# Side chains at the interface of a ClpS minibinder

The target is the bacterial ATP-dependent Clp protease adapter protein ClpS, which delivers substrates to the ClpAP protease. The site is a mostly helical surface where acidic and polar side chains border hydrophobic patches.

Target sequence: MSKDIINIEREKQLDKQRQKTSPPPMYKVMLNNDDYTPMDFVVEILATFFAMDIEKANQIMLTIHYQGKAVCGIYSAEIAETKVMQVNQYARKHQHPLMCSMEPAQ

Starting binder, 67 residues: GPPPISEEELEEQVRKFKKEFPGISPEQLRKIFLRQAHKFAFKFGSPSPDETTEEESERKRKEILKD

A model of the two together, with the target as the first chain:
């Protein structure tokens, strides 16, 4: 009986140590397809906010168009939130419904 | 000046993307790539041979954000 309590405490300490050394949580930043945002605007977004050259931007743009969405980058929570905010604000400024979103990479 | 994409580069891109997206006609892919190459060169300029992808993206980001 007391050995089970000691093992439970040891496992709790190991879990705490694993959490302490775990890599920070990362987030996928995604663009979602819609029927109204022009393809060239999507390419502009990918080049401007996601550091893509034109070949990669065209590939991701077509993936979004034909498969509904694509991951554009993976970032820490703070950077991902900034990317989502900046992209959505830029799209709305130019009157496009393009939606940028984020989700845990796990 | 020279066009933003050569005919040889255009045909290579069409061939490559046709494999990945077989439902798109080669004619449509060509139109998309020509349009994107012209708009990209106009908005961002052609990349320098000495410029890295990250440096290019930062320059483009600054150009957009000036507006």
């Amino acid at each position: 009986m007391s050995k089970d309590i000691i093992n439970i405490e040891r496992e709790k300490q190991l879990d705490k140590q694993r959490q302490k050394t775990s890599p920070p949580p990362m987030y996928k930043v995604m663009l979602n397809n819609d029927d109204y945002t022009p393809m060239d605007f999507v390419v502009e977004i990918l080049a401007t906010f996601f550091a893509m050259d034109i070949e990669k931007a065209n590939q991701i743009m077509l993936t979004i168009h034909y498969q509904g969405k694509a991951v554009c980058g993976i970032y820490s929570a703070e950077i991902a939130e900034t990317k989502v905010m900046q992209v959505n604000q830029y799209a709305r400024k130019h009157q496009h419904p393009l939606m940028c979103s984020m989700e845990p990479a796990q | 000046g020279p066009p933003p994409i050569s005919e040889e580069e255009l045909e290579e891109q069409v061939r490559k993307f046709k494999k990945e997206f077989p439902g798109i006609s080669p004619e449509q892919l060509r139109k998309i790539f020509l349009r994107q190459a012209h708009k990209f060169a106009f908005k961002f300029g052609s990349p320098s041979p000495d410029e890295t992808t990250e440096e290019e993206s930062e320059r483009k980001r600054k150009e957009i954000l000036k507006d």

Helix 1 of the binder and the following loop lie along the target from Glu55 to Tyr66. Helix 2 crosses target Asp40, Val43, Glu44 and Asn58, while helix 3 reaches the area around target Thr48.

All structures and binding effects described here are computed, with none measured. Each variant is compared with its parent, the best design up to that point.

## Helices 2 and 3

Problem: What happens when binder Phe42, in helix 2, changes to Glu?

Solution: The variant ranks higher and becomes the parent. Neither side chain keeps a contact with ClpS, and binder Lys39 loses its salt bridge to target Asp40, so the contacts do not explain the gain. Glutamate may suit a position away from the interface better than a hydrophobic ring does.

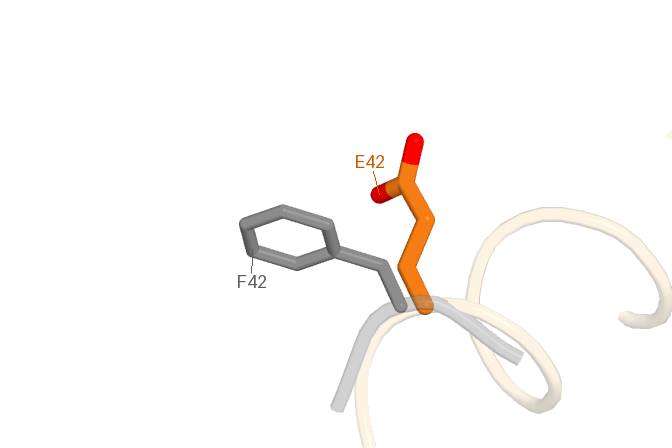
Phe42 to Glu, with the old side chain gray and the new one orange; target residues, blue in close-ups, are too distant to appear. Throughout, dashed lines are the polar contacts of just the one model drawn; the description keeps to bonds found in a majority of the models.

Problem: How does Lys39 to Gln, in the same binder helix, fare?

Solution: It ranks lower, and Lys39 stays. Glutamine rests against target Asp40 as lysine does and adds a hydrogen bond to it, but binder Gln36 loses contact with target Asn58. The new bond may not make up for that loss and for removing a positive charge beside an acidic residue.

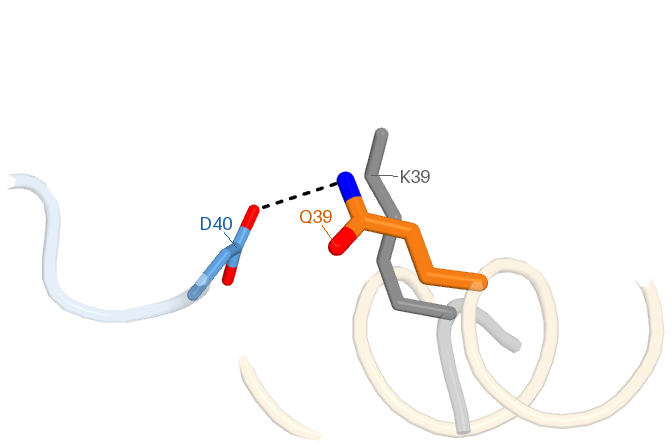
Lys39 to Gln beside target Asp40.

Problem: What is the effect of Arg61 to Phe in binder helix 3?

Solution: The variant is far inferior by the score and is dropped. In this parent, arginine lies near a like charge, target Lys83. Phenylalanine removes that pairing but finds no lasting partner, while binder Lys39 regains its salt bridge to target Asp40. These changes leave the large setback unexplained.

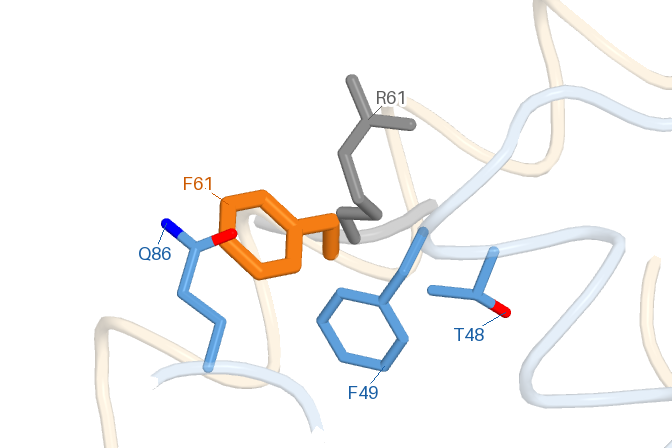
Arg61 to Phe with target Thr48, Phe49 and Gln86.

## The polar side of helix 1

Problem: What follows from changing binder Glu20 to Arg?

Solution: This substitution is predicted to weaken binding greatly, so Glu20 is kept. Glutamate lies against target Gln59 and hydrogen bonds to it, whereas the arginine variant cannot be placed reliably on ClpS. Exchanging a hydrogen bond acceptor for a longer, positively charged donor probably spoils that fit.

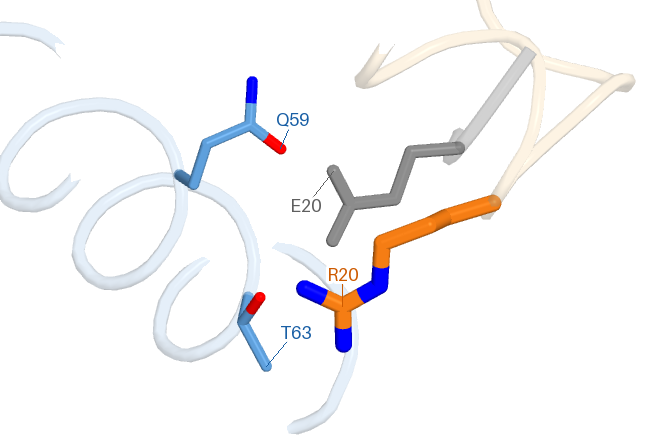
Glu20 to Arg with target Gln59 and Thr63.

Problem: Where does the variant with binder Gln13 to Glu rank?

Solution: Far lower than the parent, which stands. Glutamine touches target Glu55, and with glutamate the arrangement of the complex becomes uncertain. Since the two side chains are nearly the same shape, repulsion between neighbouring acids is a plausible contributor.

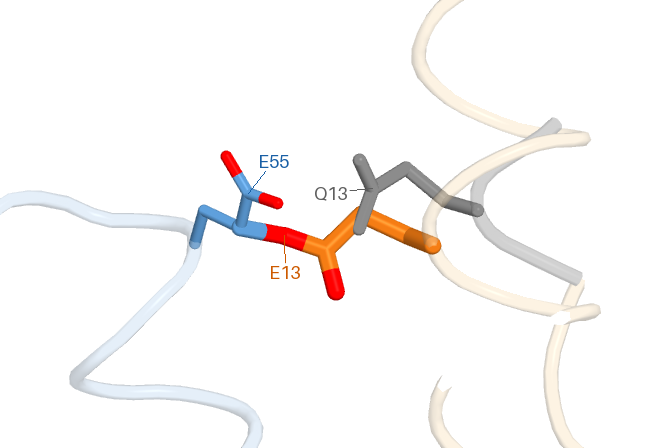
Gln13 to Glu beside target Glu55.

## The C-terminus and the middle of helix 2

Problem: What does Asp67 to Trp do at the binder's C-terminus?

Solution: It comes out far behind in the prediction and is set aside. Aspartate only grazes target Lys93, while tryptophan settles against target Glu44. A bulky ring beside an acid may be a poor exchange for a negative charge near a lysine.

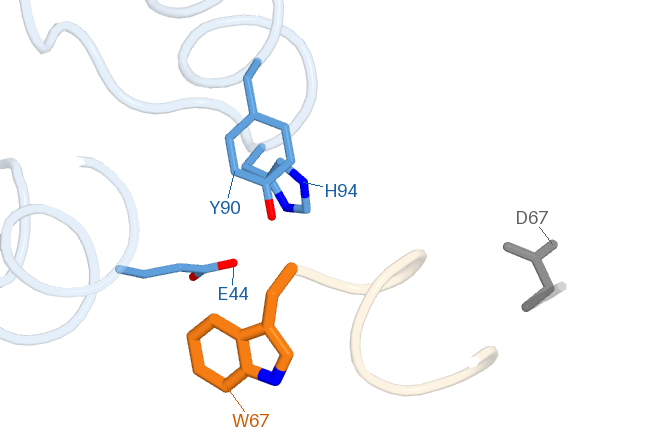
Asp67 to Trp with target Glu44, Tyr90 and His94, the old binder overlaid on the new pose.

Problem: How does the design respond to Gln36 to Leu in binder helix 2?

Solution: It ranks much worse, and Gln36 remains. Glutamine fits against target Asp40, Val43 and Asn58 and forms a hydrogen bond with Asp40. The leucine variant yields no dependable model of the complex. Its side chain cannot hydrogen bond, which suggests that this partly polar spot needs more than hydrophobic bulk.

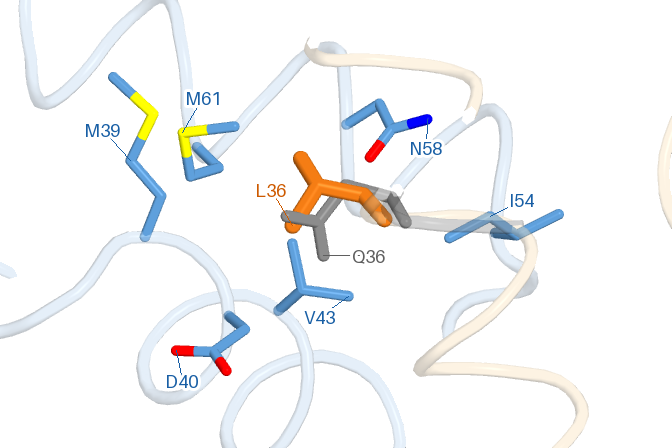
Gln36 to Leu among target residues including Asp40, Val43 and Asn58.

## The connecting loops

Problem: What comes of Gly23 to Asp in the loop after binder helix 1?

Solution: The variant is superior by the score, and Asp23 joins Glu42 in the parent. Neither glycine nor aspartate engages ClpS steadily, though binder Arg61 gains contact with target Ala47. The benefit may be indirect, arising from loop shape or overall charge.

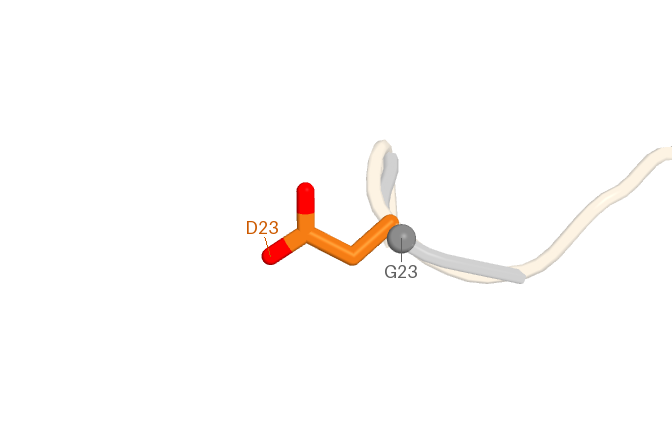
Gly23 to Asp, with no target residue near enough to show.

Problem: And Phe21 to Asp, in the same binder loop?

Solution: A large weakening of binding is predicted, so Phe21 is retained. The ring sits against target Leu62 and Thr63, and with aspartate the binder has no clear placement. A short, charged side chain presumably cannot cover this largely nonpolar surface.

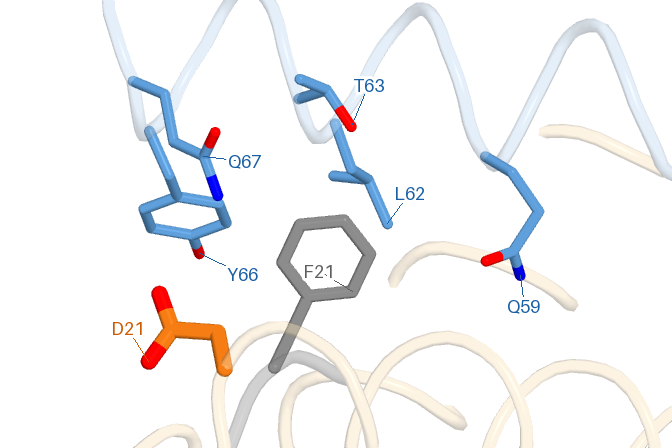
Phe21 to Asp with target residues including Leu62, Thr63 and Tyr66.

Problem: How does Pro47 to Ala, in the loop after binder helix 2, compare?

Solution: It ranks about level with the parent and is not adopted. Neither residue holds a contact with the target. Binder Arg61 no longer rests on target Ala47 and Thr48, suggesting that neither this packing nor proline's rigidity is decisive.

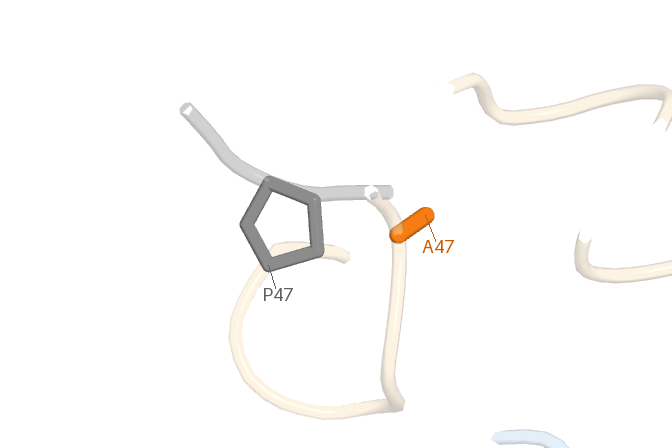
Pro47 to Ala, the old binder overlaid on the new pose, with no target residue in range.

## Helix 1 and the C-terminus

Problem: What happens when binder Gln13 changes to Phe?

Solution: The variant ranks far worse and is discarded. Glutamine's contact with target Glu55 gives way to a complex too uncertain to interpret. Both an acid and a neutral ring fare badly here, so charge repulsion cannot be the whole explanation. The position seems to favor a polar, uncharged side chain of modest size.

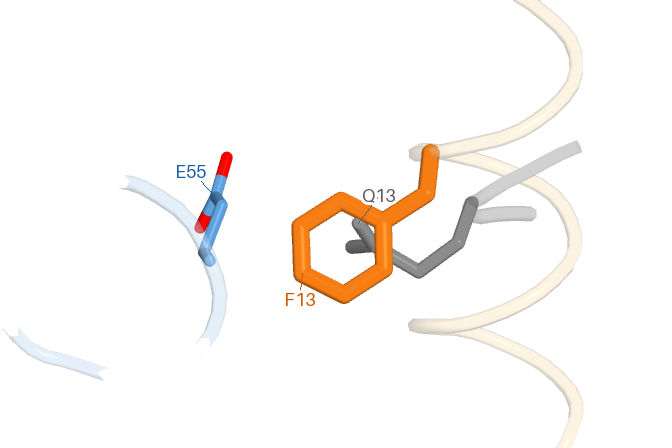
Gln13 to Phe beside target Glu55.

Problem: What is the result of changing binder Asp67 to Glu?

Solution: The prediction is essentially unchanged, and Asp67 stays. In this parent, aspartate has a backbone hydrogen bond with target Lys93, which glutamate merely brushes. Taken with the tryptophan variant, this suggests that an acidic, nonbulky end matters more than that particular bond.

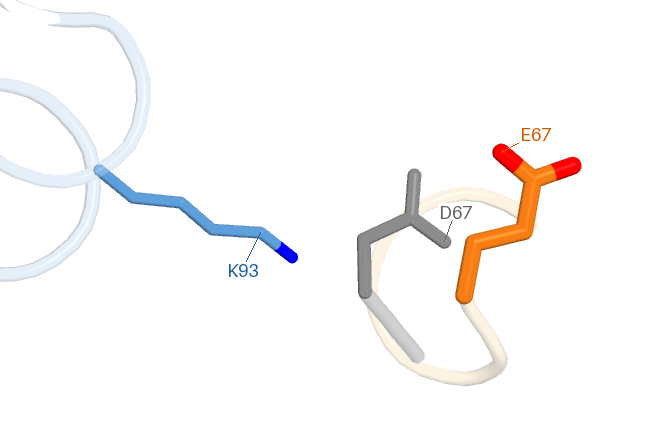
Asp67 to Glu near target Lys93.

## The target-facing sides of helices 2 and 3

Problem: How does Ala37 to Val in binder helix 2 turn out?

Solution: It is much inferior by the score, leaving Ala37 in place. Both residues make only glancing contact with target Ile54, but binder Phe17 loses its contact with target Glu55. The branched valine may crowd its neighbours or favor the helix less, although the contacts hardly account for so large an effect.

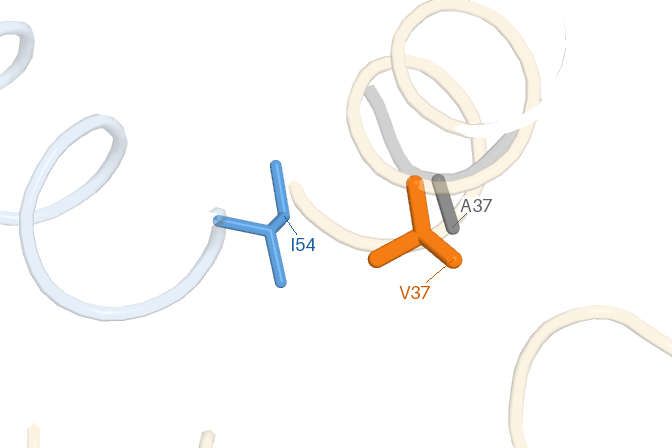
Ala37 to Val near target Ile54.

Problem: What does Phe44 to His do further along that binder helix?

Solution: The variant falls far behind in the prediction and is not kept. Phenylalanine leans on target Ala47, while the histidine variant has no trustworthy bound position. The smaller, more polar ring is probably a poorer partner for alanine's methyl group.

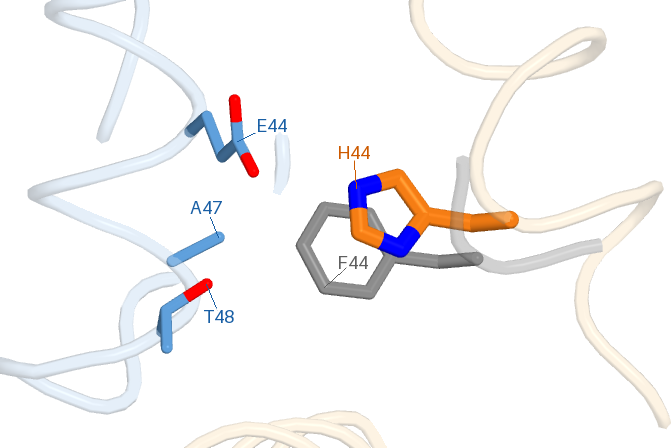
Phe44 to His with target Glu44, Ala47 and Thr48.

Problem: What about changing binder Phe44 to Lys?

Solution: This also ranks far lower, so Phe44 stays. The complex is again poorly defined, and nothing can be said to replace the ring's contact with target Ala47, even with target Glu44 nearby as a possible charge partner. Both substitutions point to a need for hydrophobic surface here.

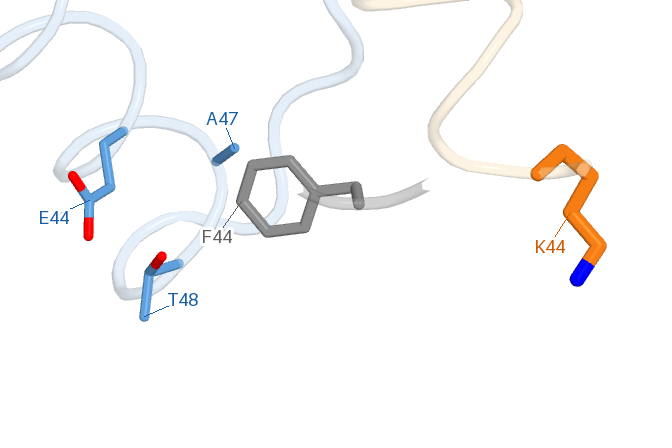
Phe44 to Lys with target Glu44, Ala47 and Thr48, the variant overlaid on the earlier design's pose.

Problem: Where does Phe33 to Leu, in binder helix 2, leave the design?

Solution: It comes out ahead in the prediction, and Leu33 is carried forward. Both side chains lie against target Asn58, so the contacts offer no clear reason. Leucine is still hydrophobic but is smaller and favors helices, and it may fit the space more easily.

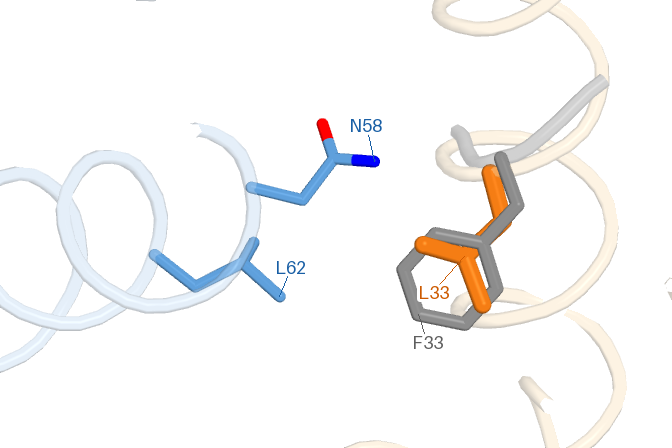
Phe33 to Leu with target Asn58 and Leu62.

Problem: How does Arg61 to Leu in binder helix 3 fare?

Solution: It ranks about the same, and the parent is kept. Arginine here hydrogen bonds to the backbone of target Ala47 and touches Ala47, Thr48 and Ala51. Leucine makes no persistent contact, and binder Leu65 also parts from target Thr48 and Phe49. These contacts appear dispensable, so the phenylalanine result may reflect the ring itself or its different parent.

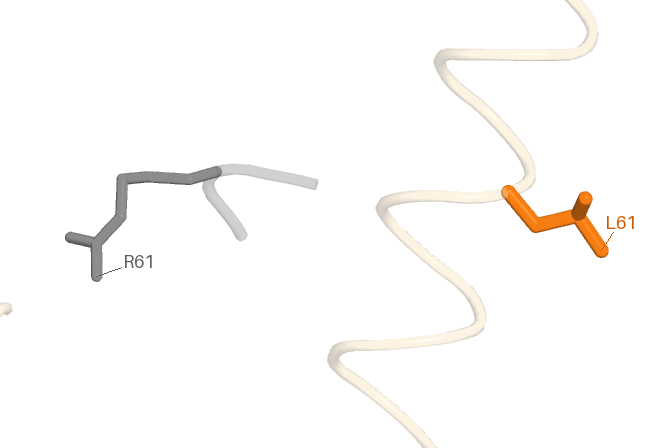
Arg61 to Leu, the old binder overlaid on the new pose, with no target residue close enough to show.

## The whole interface

The best design combines Gly23 to Asp, Phe33 to Leu and Phe42 to Glu. It ranks far better than the start, and its interface is predicted with confidence.

Final sequence: GPPPISEEELEEQVRKFKKEFPDISPEQLRKILLRQAHKFAEKFGSPSPDETTEEESERKRKEILKD

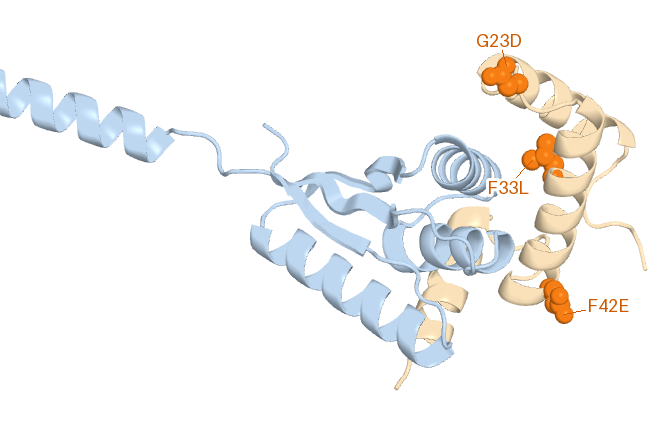
The final complex, with ClpS pale blue, the binder pale orange and the side chains that differ from the start as orange spheres.

The predictions favor a binder that covers the nonpolar patches of ClpS with hydrophobic side chains: binder Phe21 on target Leu62 and Thr63, and binder Phe44 on target Ala47. Binder Phe17, Ile24, Ile32 and Phe40 extend this packing in the model, though no variant tests them.

At the polar parts of the site, the predictions favor binder Gln13 beside target Glu55, binder Glu20 bonded to target Gln59, and binder Gln36 and Lys39 at target Asp40. Binder Lys16, Arg35 and Lys43 add modelled but untested salt bridges to target Glu55, Asp40 and Glu44, respectively.

Elsewhere on the binder, the preferred choices are leucine at 33, a small alanine at 37, and acids at 23, 42 and 67, while position 61 accepts arginine or leucine. The computed results argue against polar or charged replacements for the rings at 21 and 44, an acid at 13, charge reversal at 20, leucine at 36, valine at 37, and aromatic bulk at 13, 61 or 67.